Side-chain swaps in a nanobody against a DUF86 protein

The target was a DUF86 domain-containing protein from Desulfuribacillus alkaliarsenatis: MLTKKIADLQKNILLLEQIKAEISIDNLHEDEVKYWAIERGLQLSVEIVIDIANILISANDWETPDTYRETLLKLGEKEIVPKAFAEKISGMAHFRNILVHDYLEMDENILKEVLTVGIADIVKYIDYVNRYLKS

The starting binder was this nanobody: QVQLQESGGGLVQAGGSLRLSCAASGYTDSITSMGWYRQAPGKEREFVAAIFGDDTTGYADSVKGRFTISRDNAKNTVYLQMNSLKPEDTAVYYCAAKMSAWNDLRYWGQGTQVTVSS

A model of the two together, with the target as the first chain:
């Protein structure tokens, strides 16, 4: 059910905001436990974003795309979210792949930006999904 | 699209100061961050400083305490105040802008030369 996925995503956002308030953005490795929690929390959040997209695609009997990036872009194509917004967040697929497969190559400037301004994209995503479900 | 124009580079004595400016034009409403990179001859382009949409800043270790990034109220112009300049700071300085937090894609300016003489 989408309701549980949305609730899990909202919970993760709250936890990320709590950790963000407790860290120094200029020195993310000052507390390695919180750093690990940030990476894991962001990974889980992006995975839930993709899970919600797949549930919406399946619920409409649309063909499932081959990649996560295409899955997010399809939400724009089908007007669940604005096309420009889908393009903007399609980079979540690449970000998630770095966290899962290439964690030693994480550019901390990308991580800083995601923590600073990227969480708002996830909040907007939830808002677009909720508006779609009410229509 | 977005166009970036740097200015303020030049020749300065070691210990001196310069202020770089970067004006963004075109489709600027979706910019998520702006920043400065530099490239010395024979070296890779390296990060210097960034400012994000909430005015949070970040700096390379080599410039912390000497360089300050800032933005005007219109948020279309960023500045790099460079104090206590060293010969090692000699480089072409590039302004960069991002349109998404989730990837490495940047729009680049043409660059401005900063030369620090001993």
């Amino acid at each position: 059910m989408l309701t549980k996925k949305i609730a899990d995503l909202q919970k993760n956002i709250l936890l990320l905001e709590q950790i963000k308030a407790e860290i120094s953005i200029d020195n993310l490795h000052e507390d390695e436990v919180k750093y690990w929690a940030i990476e894991r929390g962001l990974q889980l959040s992006v995975e839930i974003v993709i899970d919600i997209a797949n549930i919406l695609i399946s619920a409409n009997d649309w063909e499932t795309p081959d990649t996560y990036r295409e899955t997010l872009l399809k939400l724009g194509e089908k007007e669940i979210v604005p096309k420009a917004f889908a393009e903007k967040i399609s980079g979540m697929a690449h970000f998630r792949n770095i966290l899962v497969h290439d964690y030693l190559e994480m550019d901390e400037n990308i991580l800083k930006e995601v923590l600073t301004v990227g969480i708002a994209d996830i909040v907007k995503y939830i808002d677009y999904v909720n508006r779609y479900l009410k229509s | 699209q977005v166009q970036l124009q740097e200015s303020g580079g030049g020749l300065v004595q070691a210990g001196g100061s310069l202020r770089l400016s970067c004006a963004a034009s075109g489709y600027t409403d979706s910019i998520t961050s702006m920043g400065w990179y530099r490239q010395a001859p024979g070296k890779e382009r390296e990060f210097v400083a960034a400012i994000f949409g909430d005015d949070t800043t970040g700096y390379a270790d080599s410039v912390k305490g000497r360089f300050t990034i800032s933005r005007d109220n219109a948020k279309n112009t960023v500045y790099l105040q460079m104090n206590s300049l060293k010969p090692e700071d000699t480089a072409v300085y590039y302004c960069a802008a991002k349109m998404s937090a989730w990837n490495d894609l940047r729009y680049w300016g043409q660059g401005t030369q900063v030369t620090v003489s001993s």

The site was mostly helical, centered on target residues 87–95 and 109–122. The nanobody met it chiefly with its three binding loops, CDR1, CDR2 and CDR3. Numbering runs sequentially along each chain and follows no antibody scheme.

The structures were modeled, so read every effect on binding as a prediction rather than a measurement. Each variant was made by swapping binder residues in the best design so far.

1. Trp102Ile/Asp104Val/Arg106Lys changed CDR3. Trp102 lay in a largely hydrophobic target pocket that included Met92, Phe95, Val114 and Ile122, and hydrogen-bonded to target Asp121. Asp104 touched target Ile110, and both it and Arg106 sat near target Asp107. Predicted binding was far weaker, and the starting design stayed. No reliable pose emerged, but losing the large ring was a plausible cause.

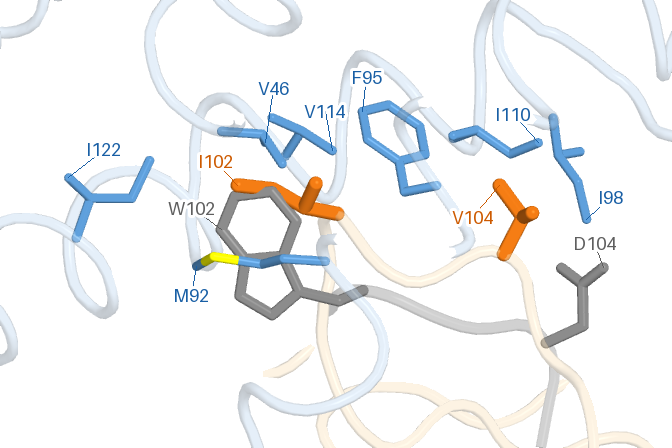
Trp102Ile/Asp104Val is shown near target Met92, Phe95 and Ile110, with old side chains gray, new ones orange and target residues blue. Each close-up shows one of several predicted models, with close polar atoms joined by dashes; the text goes by what most predictions agree on, which may be fewer bonds.

2. Lys98Leu/Ser100Phe/Trp102Val altered the pocket residue and two CDR3 neighbors. Lys98 formed a salt bridge with target Glu113, and Ser100 hydrogen-bonded to the backbone of target Lys88. The variant came out far behind in the prediction and could not be placed confidently. Leucine cannot form a salt bridge and valine fills little space, so either swap could have contributed.

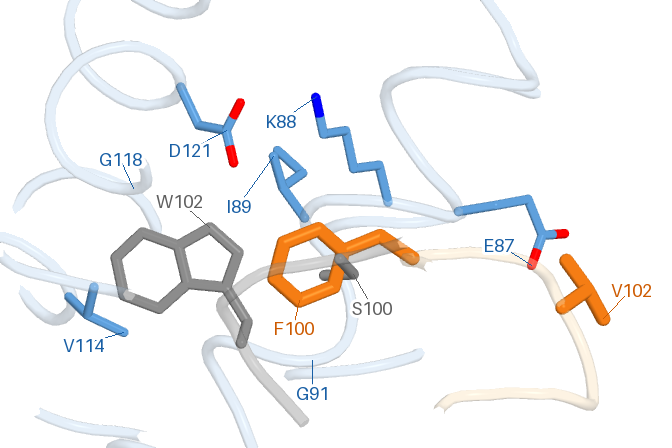
Trp102Val/Ser100Phe is laid onto the earlier pose beside target Lys88, Gly91 and Asp121.

3. Ser100Glu/Trp102Leu again replaced the serine at target Lys88 and the tryptophan in the pocket. Predicted binding was much weaker, with no dependable pose. All three variants with a smaller aliphatic residue at 102 had fared badly, suggesting that hydrophobicity alone did not satisfy the pocket.

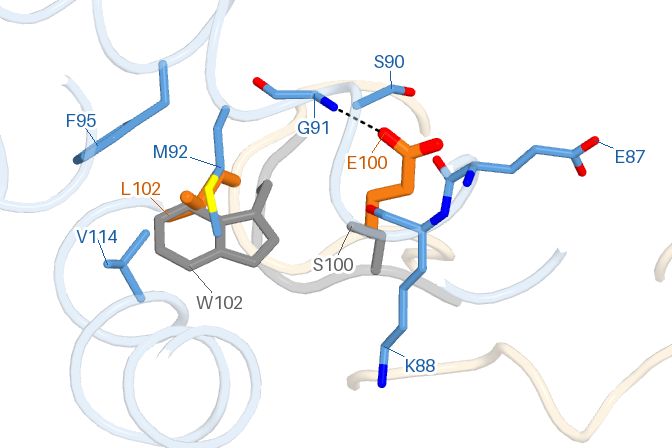
Trp102Leu/Ser100Glu appears with target Lys88, Met92 and Phe95.

4. Gly58Phe/Ala101Phe put rings at two small residues. Gly58 in CDR2 grazed target Lys112, while Ala101 in CDR3 rested against target Glu113 and Val114. This variant came out behind the start in the prediction. Its placement was uncertain, leaving crowding against the helix as only a possible explanation.

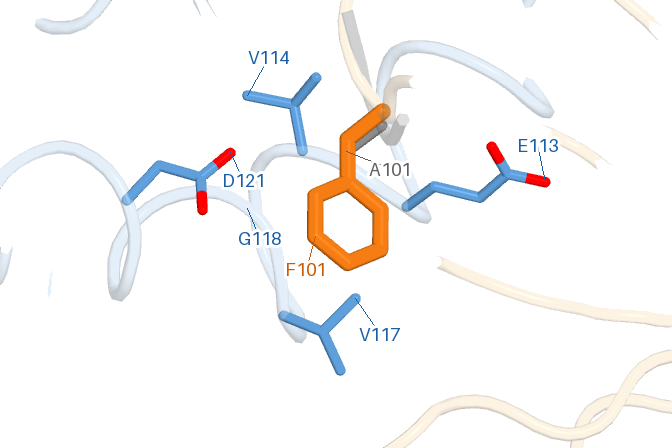
Ala101Phe is shown with target Glu113, Val114 and Val117.

5. Thr56Val/Met99Asp/Asn103Lys spanned CDR2 and CDR3. Thr56 lay against target Ile25 and Thr116, Met99 brushed target Lys88, and Asn103 skimmed target Gly91 and Ile110. Predicted binding was far stronger, and this became the best design so far. Val56 kept the same partners, Asp99 stayed near Lys88, and Lys103 leaned on that lysine. Binder Thr32 and Ala101 also gained contact with target Val117. Valine probably suited nonpolar Ile25, and aspartate the lysine's charge, though no swap was tested alone.

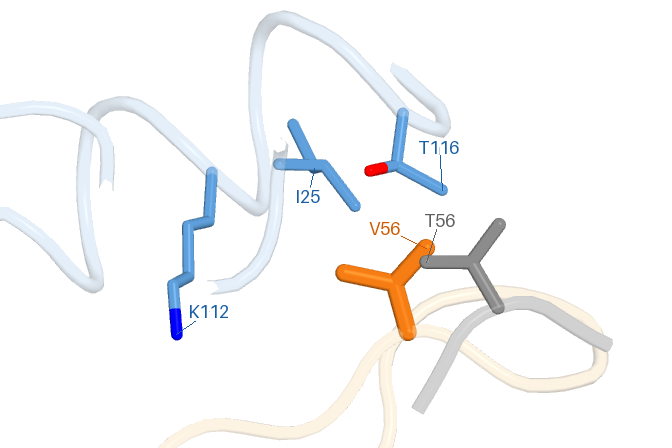
Thr56Val appears beside target Ile25, Lys112 and Thr116.

6. Ser33Ala/Phe52Tyr/Thr57Tyr came next. Ser33 in CDR1 hydrogen-bonded to target Glu113. In CDR2, Phe52 covered target Asn109, Lys112, Glu113 and Thr116, and the Thr57 backbone bonded to Lys112. The prediction put the variant behind variant 5. Tyr52 retained most of the packing and Tyr57 kept the backbone bond, but Ala33 hardly reached Glu113, making the missing serine hydroxyl a likely cost.

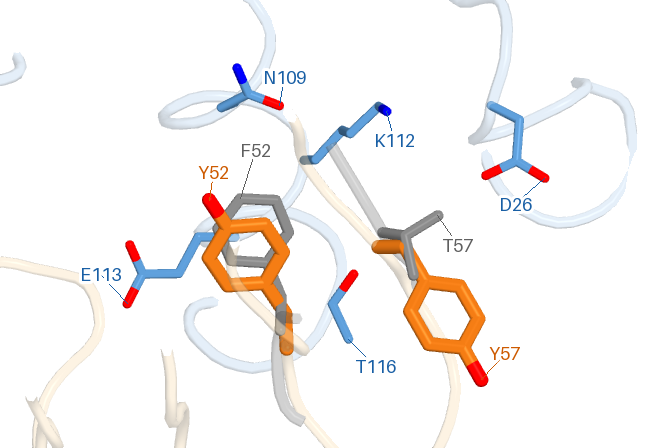
Phe52Tyr/Thr57Tyr is shown with target Asn109, Lys112 and Glu113.

7. Tyr59Leu/Asp99Asn/Ser100Asp moved a negative charge one step along CDR3 and replaced a CDR2 tyrosine that grazed target Asn109. Asp99 lay near target Lys88, whose backbone bonded to Ser100. Predicted binding was weaker. Asp100 touched Lys88 without that hydrogen bond, and binder Lys103 lost its packing there. The exact position of the charge may have mattered.

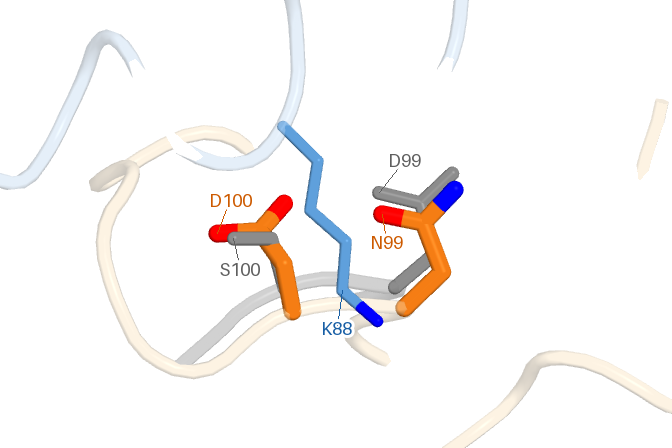
Ser100Asp/Asp99Asn appears next to target Lys88.

8. Ser100Gly/Leu105Thr exchanged the serine bonded to target Lys88 and a CDR3 leucine with no lasting target contact. It came out ahead in the prediction and replaced variant 5 as the best design so far. Gly100 made only glancing contacts, and Thr105 made no steady ones. Binder Asp99 now pressed against Lys88, Ala101 regained target Val114, and the Tyr59 backbone bonded to target Asn109, although Trp102 lost its bond to target Asp121. Glycine's flexibility may have let the loop settle differently.

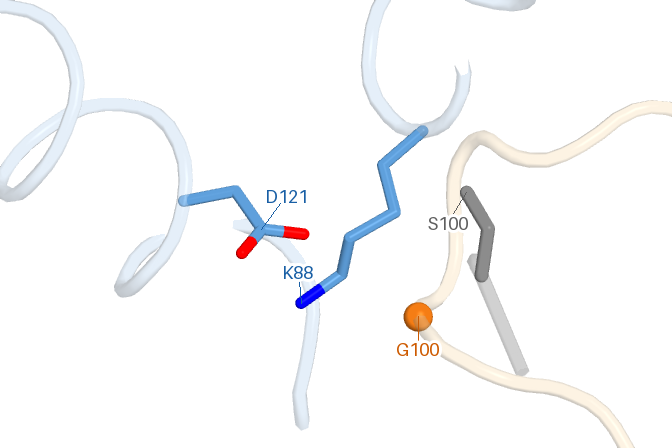
Ser100Gly is shown with target Lys88 and Asp121.

9. Asp99Trp/Asp104Asn replaced two CDR3 acids, which by now formed salt bridges with target Lys88 and Arg69, respectively. Predicted binding was weaker than for variant 8. Trp99 only brushed Lys88, and Asn104 had no stable partner. Losing both charge pairs probably outweighed the restored bond between binder Trp102 and target Asp121.

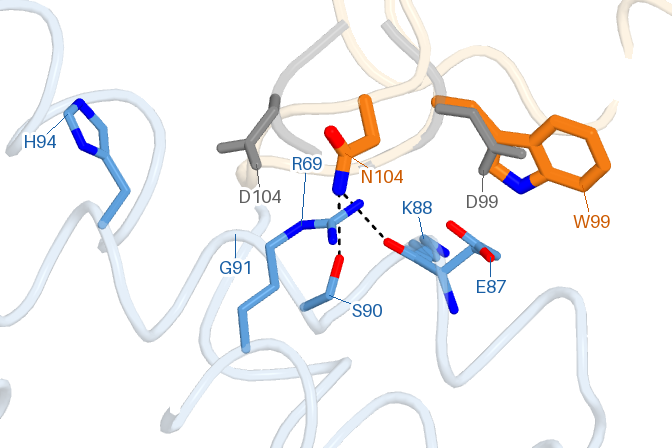
Asp104Asn/Asp99Trp appears with target Arg69, Lys88 and His94.

10. Gly53Thr/Val56Thr changed CDR2, where Gly53 skimmed target Thr116 and Val117, and Val56 met target Ile25, Lys112 and Thr116. The variant fell behind in the prediction. The pose shifted and Thr56 kept only Thr116. CDR1 gained bonds to target Glu113, but binder Phe52 and Thr57 lost their hold on Lys112. Either added bulk at 53 or added polarity at 56 could have displaced the loop.

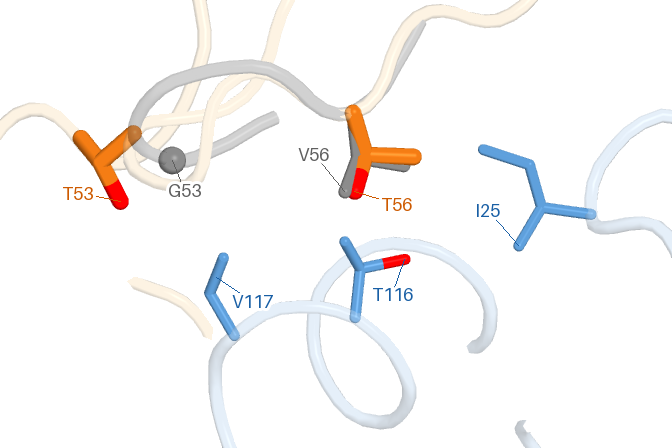
Val56Thr/Gly53Thr is shown near target Ile25, Thr116 and Val117, with the old binder laid onto the new pose.

11. Thr32Ile/Tyr59Phe/Asp99Glu involved all three loops. Thr32 touched target Val117, the Tyr59 backbone bonded to target Asn109, and Asp99 paired with target Lys88. Predicted binding was weaker. Ile32 still met Val117, but Phe59 lost the backbone bond, Glu99 lost the salt bridge, and binder Ala101 came away from target Glu113 and Val114. Glutamate kept the charge, so its extra length may have been the difficulty.

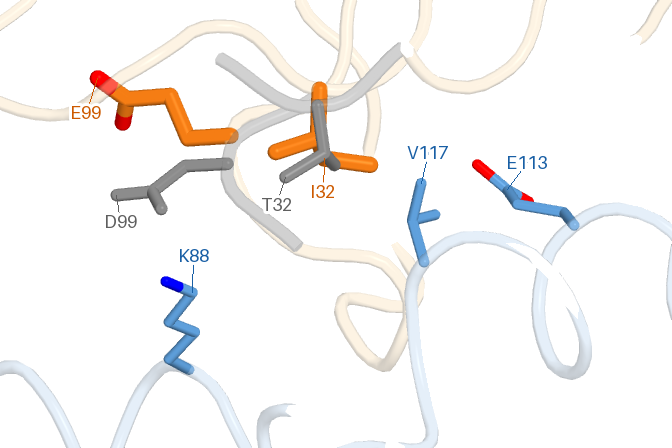
Thr32Ile/Asp99Glu appears with target Lys88, Glu113 and Val117.

12. Thr32Val/Gly58Ile/Tyr59Lys altered the threonine on target Val117, the glycine near target Asn109 and Lys112, and the tyrosine bonded to Asn109. It came out behind variant 8 in the prediction. Val32 kept its contact and Ile58 packed against both nearby residues, but the backbone bonds from binder positions 57 and 59 disappeared. The new packing apparently did not make up for them.

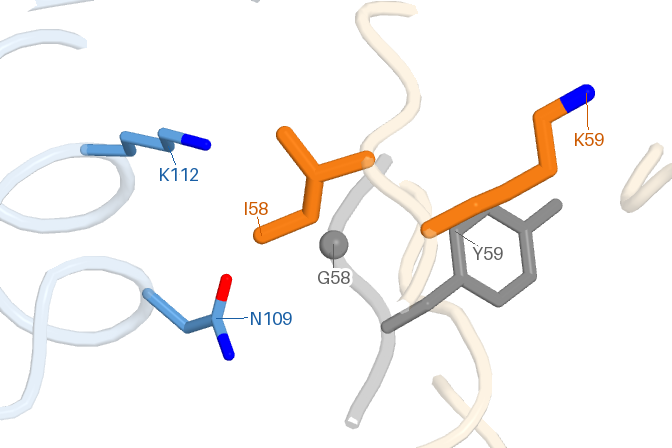
Gly58Ile/Tyr59Lys is shown beside target Asn109 and Lys112.

13. Phe52Tyr/Trp102Phe/Lys103Asn changed two aromatic residues and restored the original asparagine at 103. Phe52 lay across the target helix from Asn109 to Thr116, Trp102 filled the pocket, and Lys103 met target Lys88. Predicted binding was stronger, making this the best design so far. Tyr52 hydrogen-bonded to the Asn109 backbone, and Asn103 preserved the Lys88 contacts. Phe102 nestled among target Ile89, Met92, Phe95, Val114, Gly118 and Ile122, and its backbone bonded to that of target Gly91. A smaller aromatic ring seemed sufficient, though the gain could not be assigned to one swap.

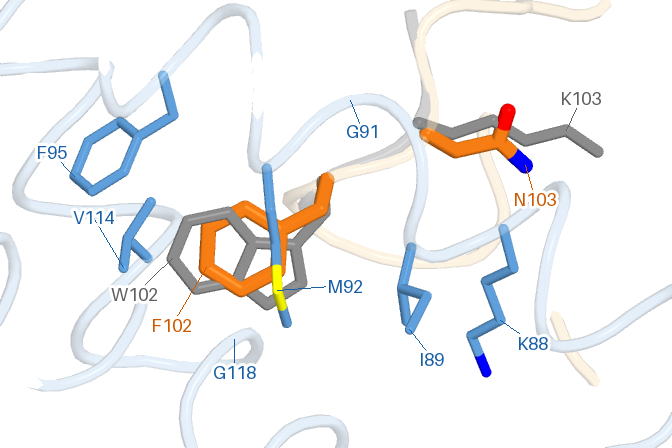
Trp102Phe/Lys103Asn appears with target Lys88, Gly91, Met92 and Phe95.

14. Ser33Met/Val56Leu enlarged the serine bonded to target Glu113 and the valine against target Ile25 and Thr116. The prediction placed it far behind variant 13. Leu56 kept both partners, but Met33 lost the hydrogen bond, and binder Tyr52 and Thr57 lost contacts with target Lys112. The longer side chains may have pushed the loops off the helix.

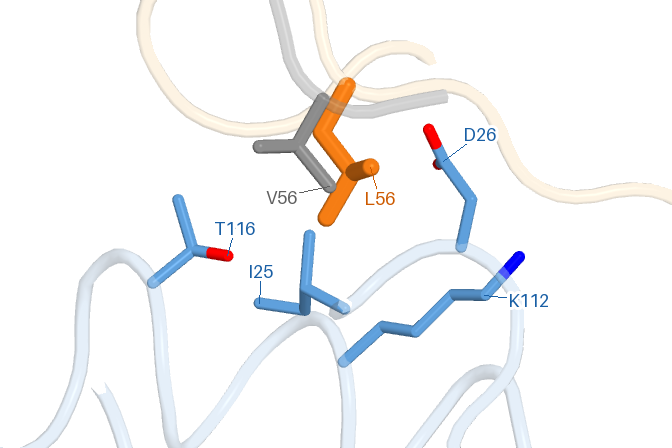
Val56Leu is shown with target Ile25, Lys112 and Thr116.

15. Ser33Ile/Gly58Asn/Asp104Thr replaced the partners of target Glu113 and Arg69, along with the glycine near target Asn109 and Lys112. Predicted binding was far weaker. Asn58 hydrogen-bonded to both neighbors, Ile33 touched target Glu113 and Val117, and Thr104 met target His94. These additions probably could not offset losing the Ser33 hydrogen bond, the Asp104 salt bridge and the Thr57 backbone bond.

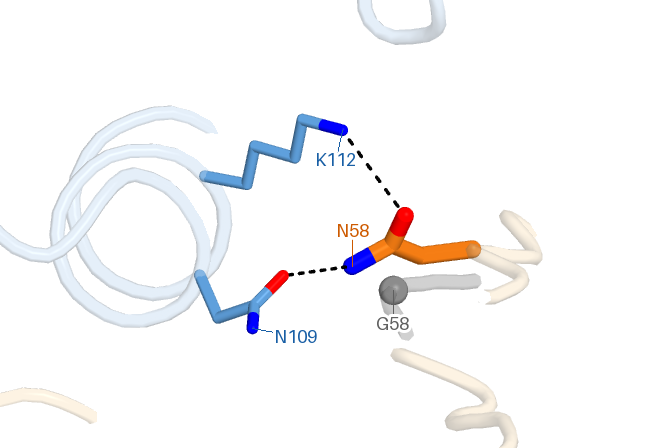
Gly58Asn appears beside target Asn109 and Lys112.

16. Thr32Ile/Gly58Ala/Asp99Glu modestly enlarged the residues at target Val117, Asn109 and Lys88, respectively. The variant came out far behind in the prediction. Ile32 held its contact and Ala58 reached Asn109, but binder Tyr59 lost its backbone bond there, and Glu99 again made no salt bridge. Both the spacing at 58 and the acid's length at 99 may have mattered.

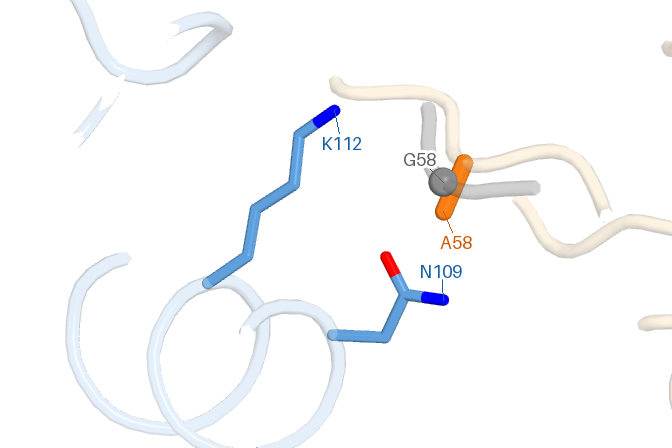
Gly58Ala is shown with target Asn109 and Lys112.

17. Tyr52Phe/Asp99Leu/Phe102Trp brought back the earlier rings and replaced the acid paired with target Lys88. Tyr52 had bonded to target Asn109, and Phe102 had occupied the pocket. Predicted binding was weaker. Trp102 packed extensively, but Phe52 lacked the hydrogen bond and Leu99 scarcely met Lys88. Those polar losses were a likely cause, so this was no clean comparison of the rings at 102.

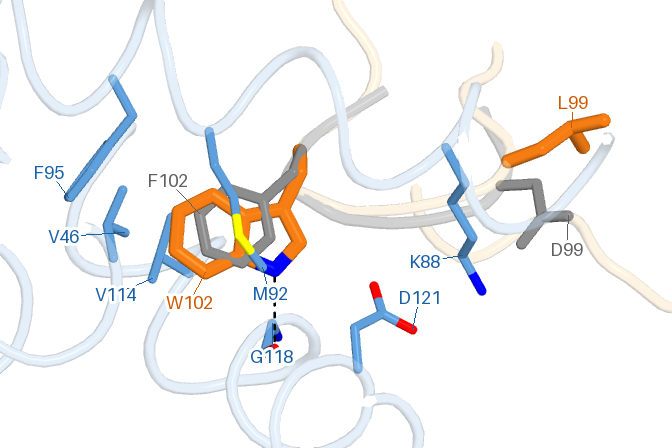
Phe102Trp/Asp99Leu appears with target Lys88, Met92, Phe95 and Asp121.

18. Tyr52Trp/Gly53Asn/Asp104Ala changed the tyrosine bonded to target Asn109, the glycine near target Thr116 and Val117, and the acid paired with target Arg69. Predicted binding was much weaker. Trp52 bonded to target Glu113 and Asn53 touched Val117, while Ala104 had no steady partner. Binder Ser33 and Phe102 lost their hydrogen bonds and Asp99 its salt bridge, suggesting a disturbance across all three loops.

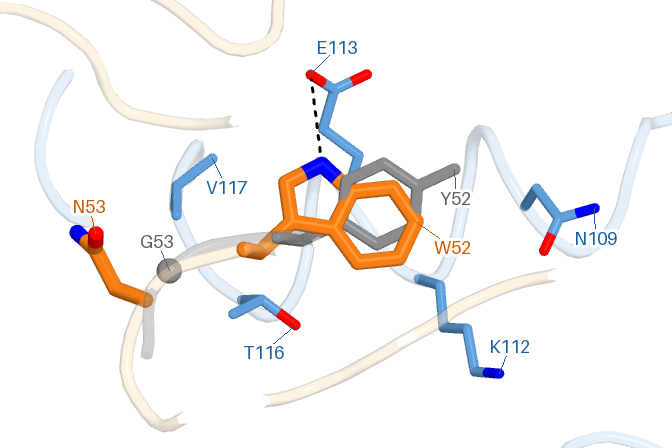
Tyr52Trp/Gly53Asn is shown with target Asn109, Glu113 and Val117.

Variant 13 was the best overall, with a confidently modeled interface and far stronger predicted binding than the start. It carried Phe52Tyr/Thr56Val/Met99Asp/Ser100Gly/Trp102Phe/Leu105Thr.

Its sequence was: QVQLQESGGGLVQAGGSLRLSCAASGYTDSITSMGWYRQAPGKEREFVAAIYGDDVTGYADSVKGRFTISRDNAKNTVYLQMNSLKPEDTAVYYCAAKDGAFNDTRYWGQGTQVTVSS

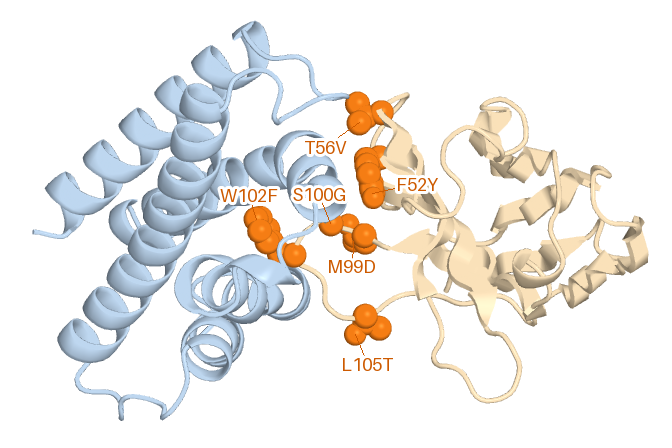
The final complex is shown with the target pale blue, the binder pale orange and side chains that differ from the start as orange spheres.

Because swaps always came in groups, the preferences at single positions are inferences. In CDR3, the predictions favor an aromatic residue at 102 for the pocket around target Met92 and Phe95, preceded by small residues at 100 and 101. They also favor aspartates at 99 and 104 to pair with target Lys88 and Arg69, with binder Ser33 and Lys98 holding target Glu113. In CDR2, they favor tyrosine at 52 across the helix, valine at 56 against target Ile25, and glycine at 58, which seems to leave room for the flanking backbone bonds to target Lys112 and Asn109.

The predictions argue against aliphatic residues at 102, replacing Ser33, neutralizing either aspartate, lengthening Asp99, or adding side chains at 53 and 58. On this target, they generally favor preserving close backbone contacts and well-placed charges over adding bulk.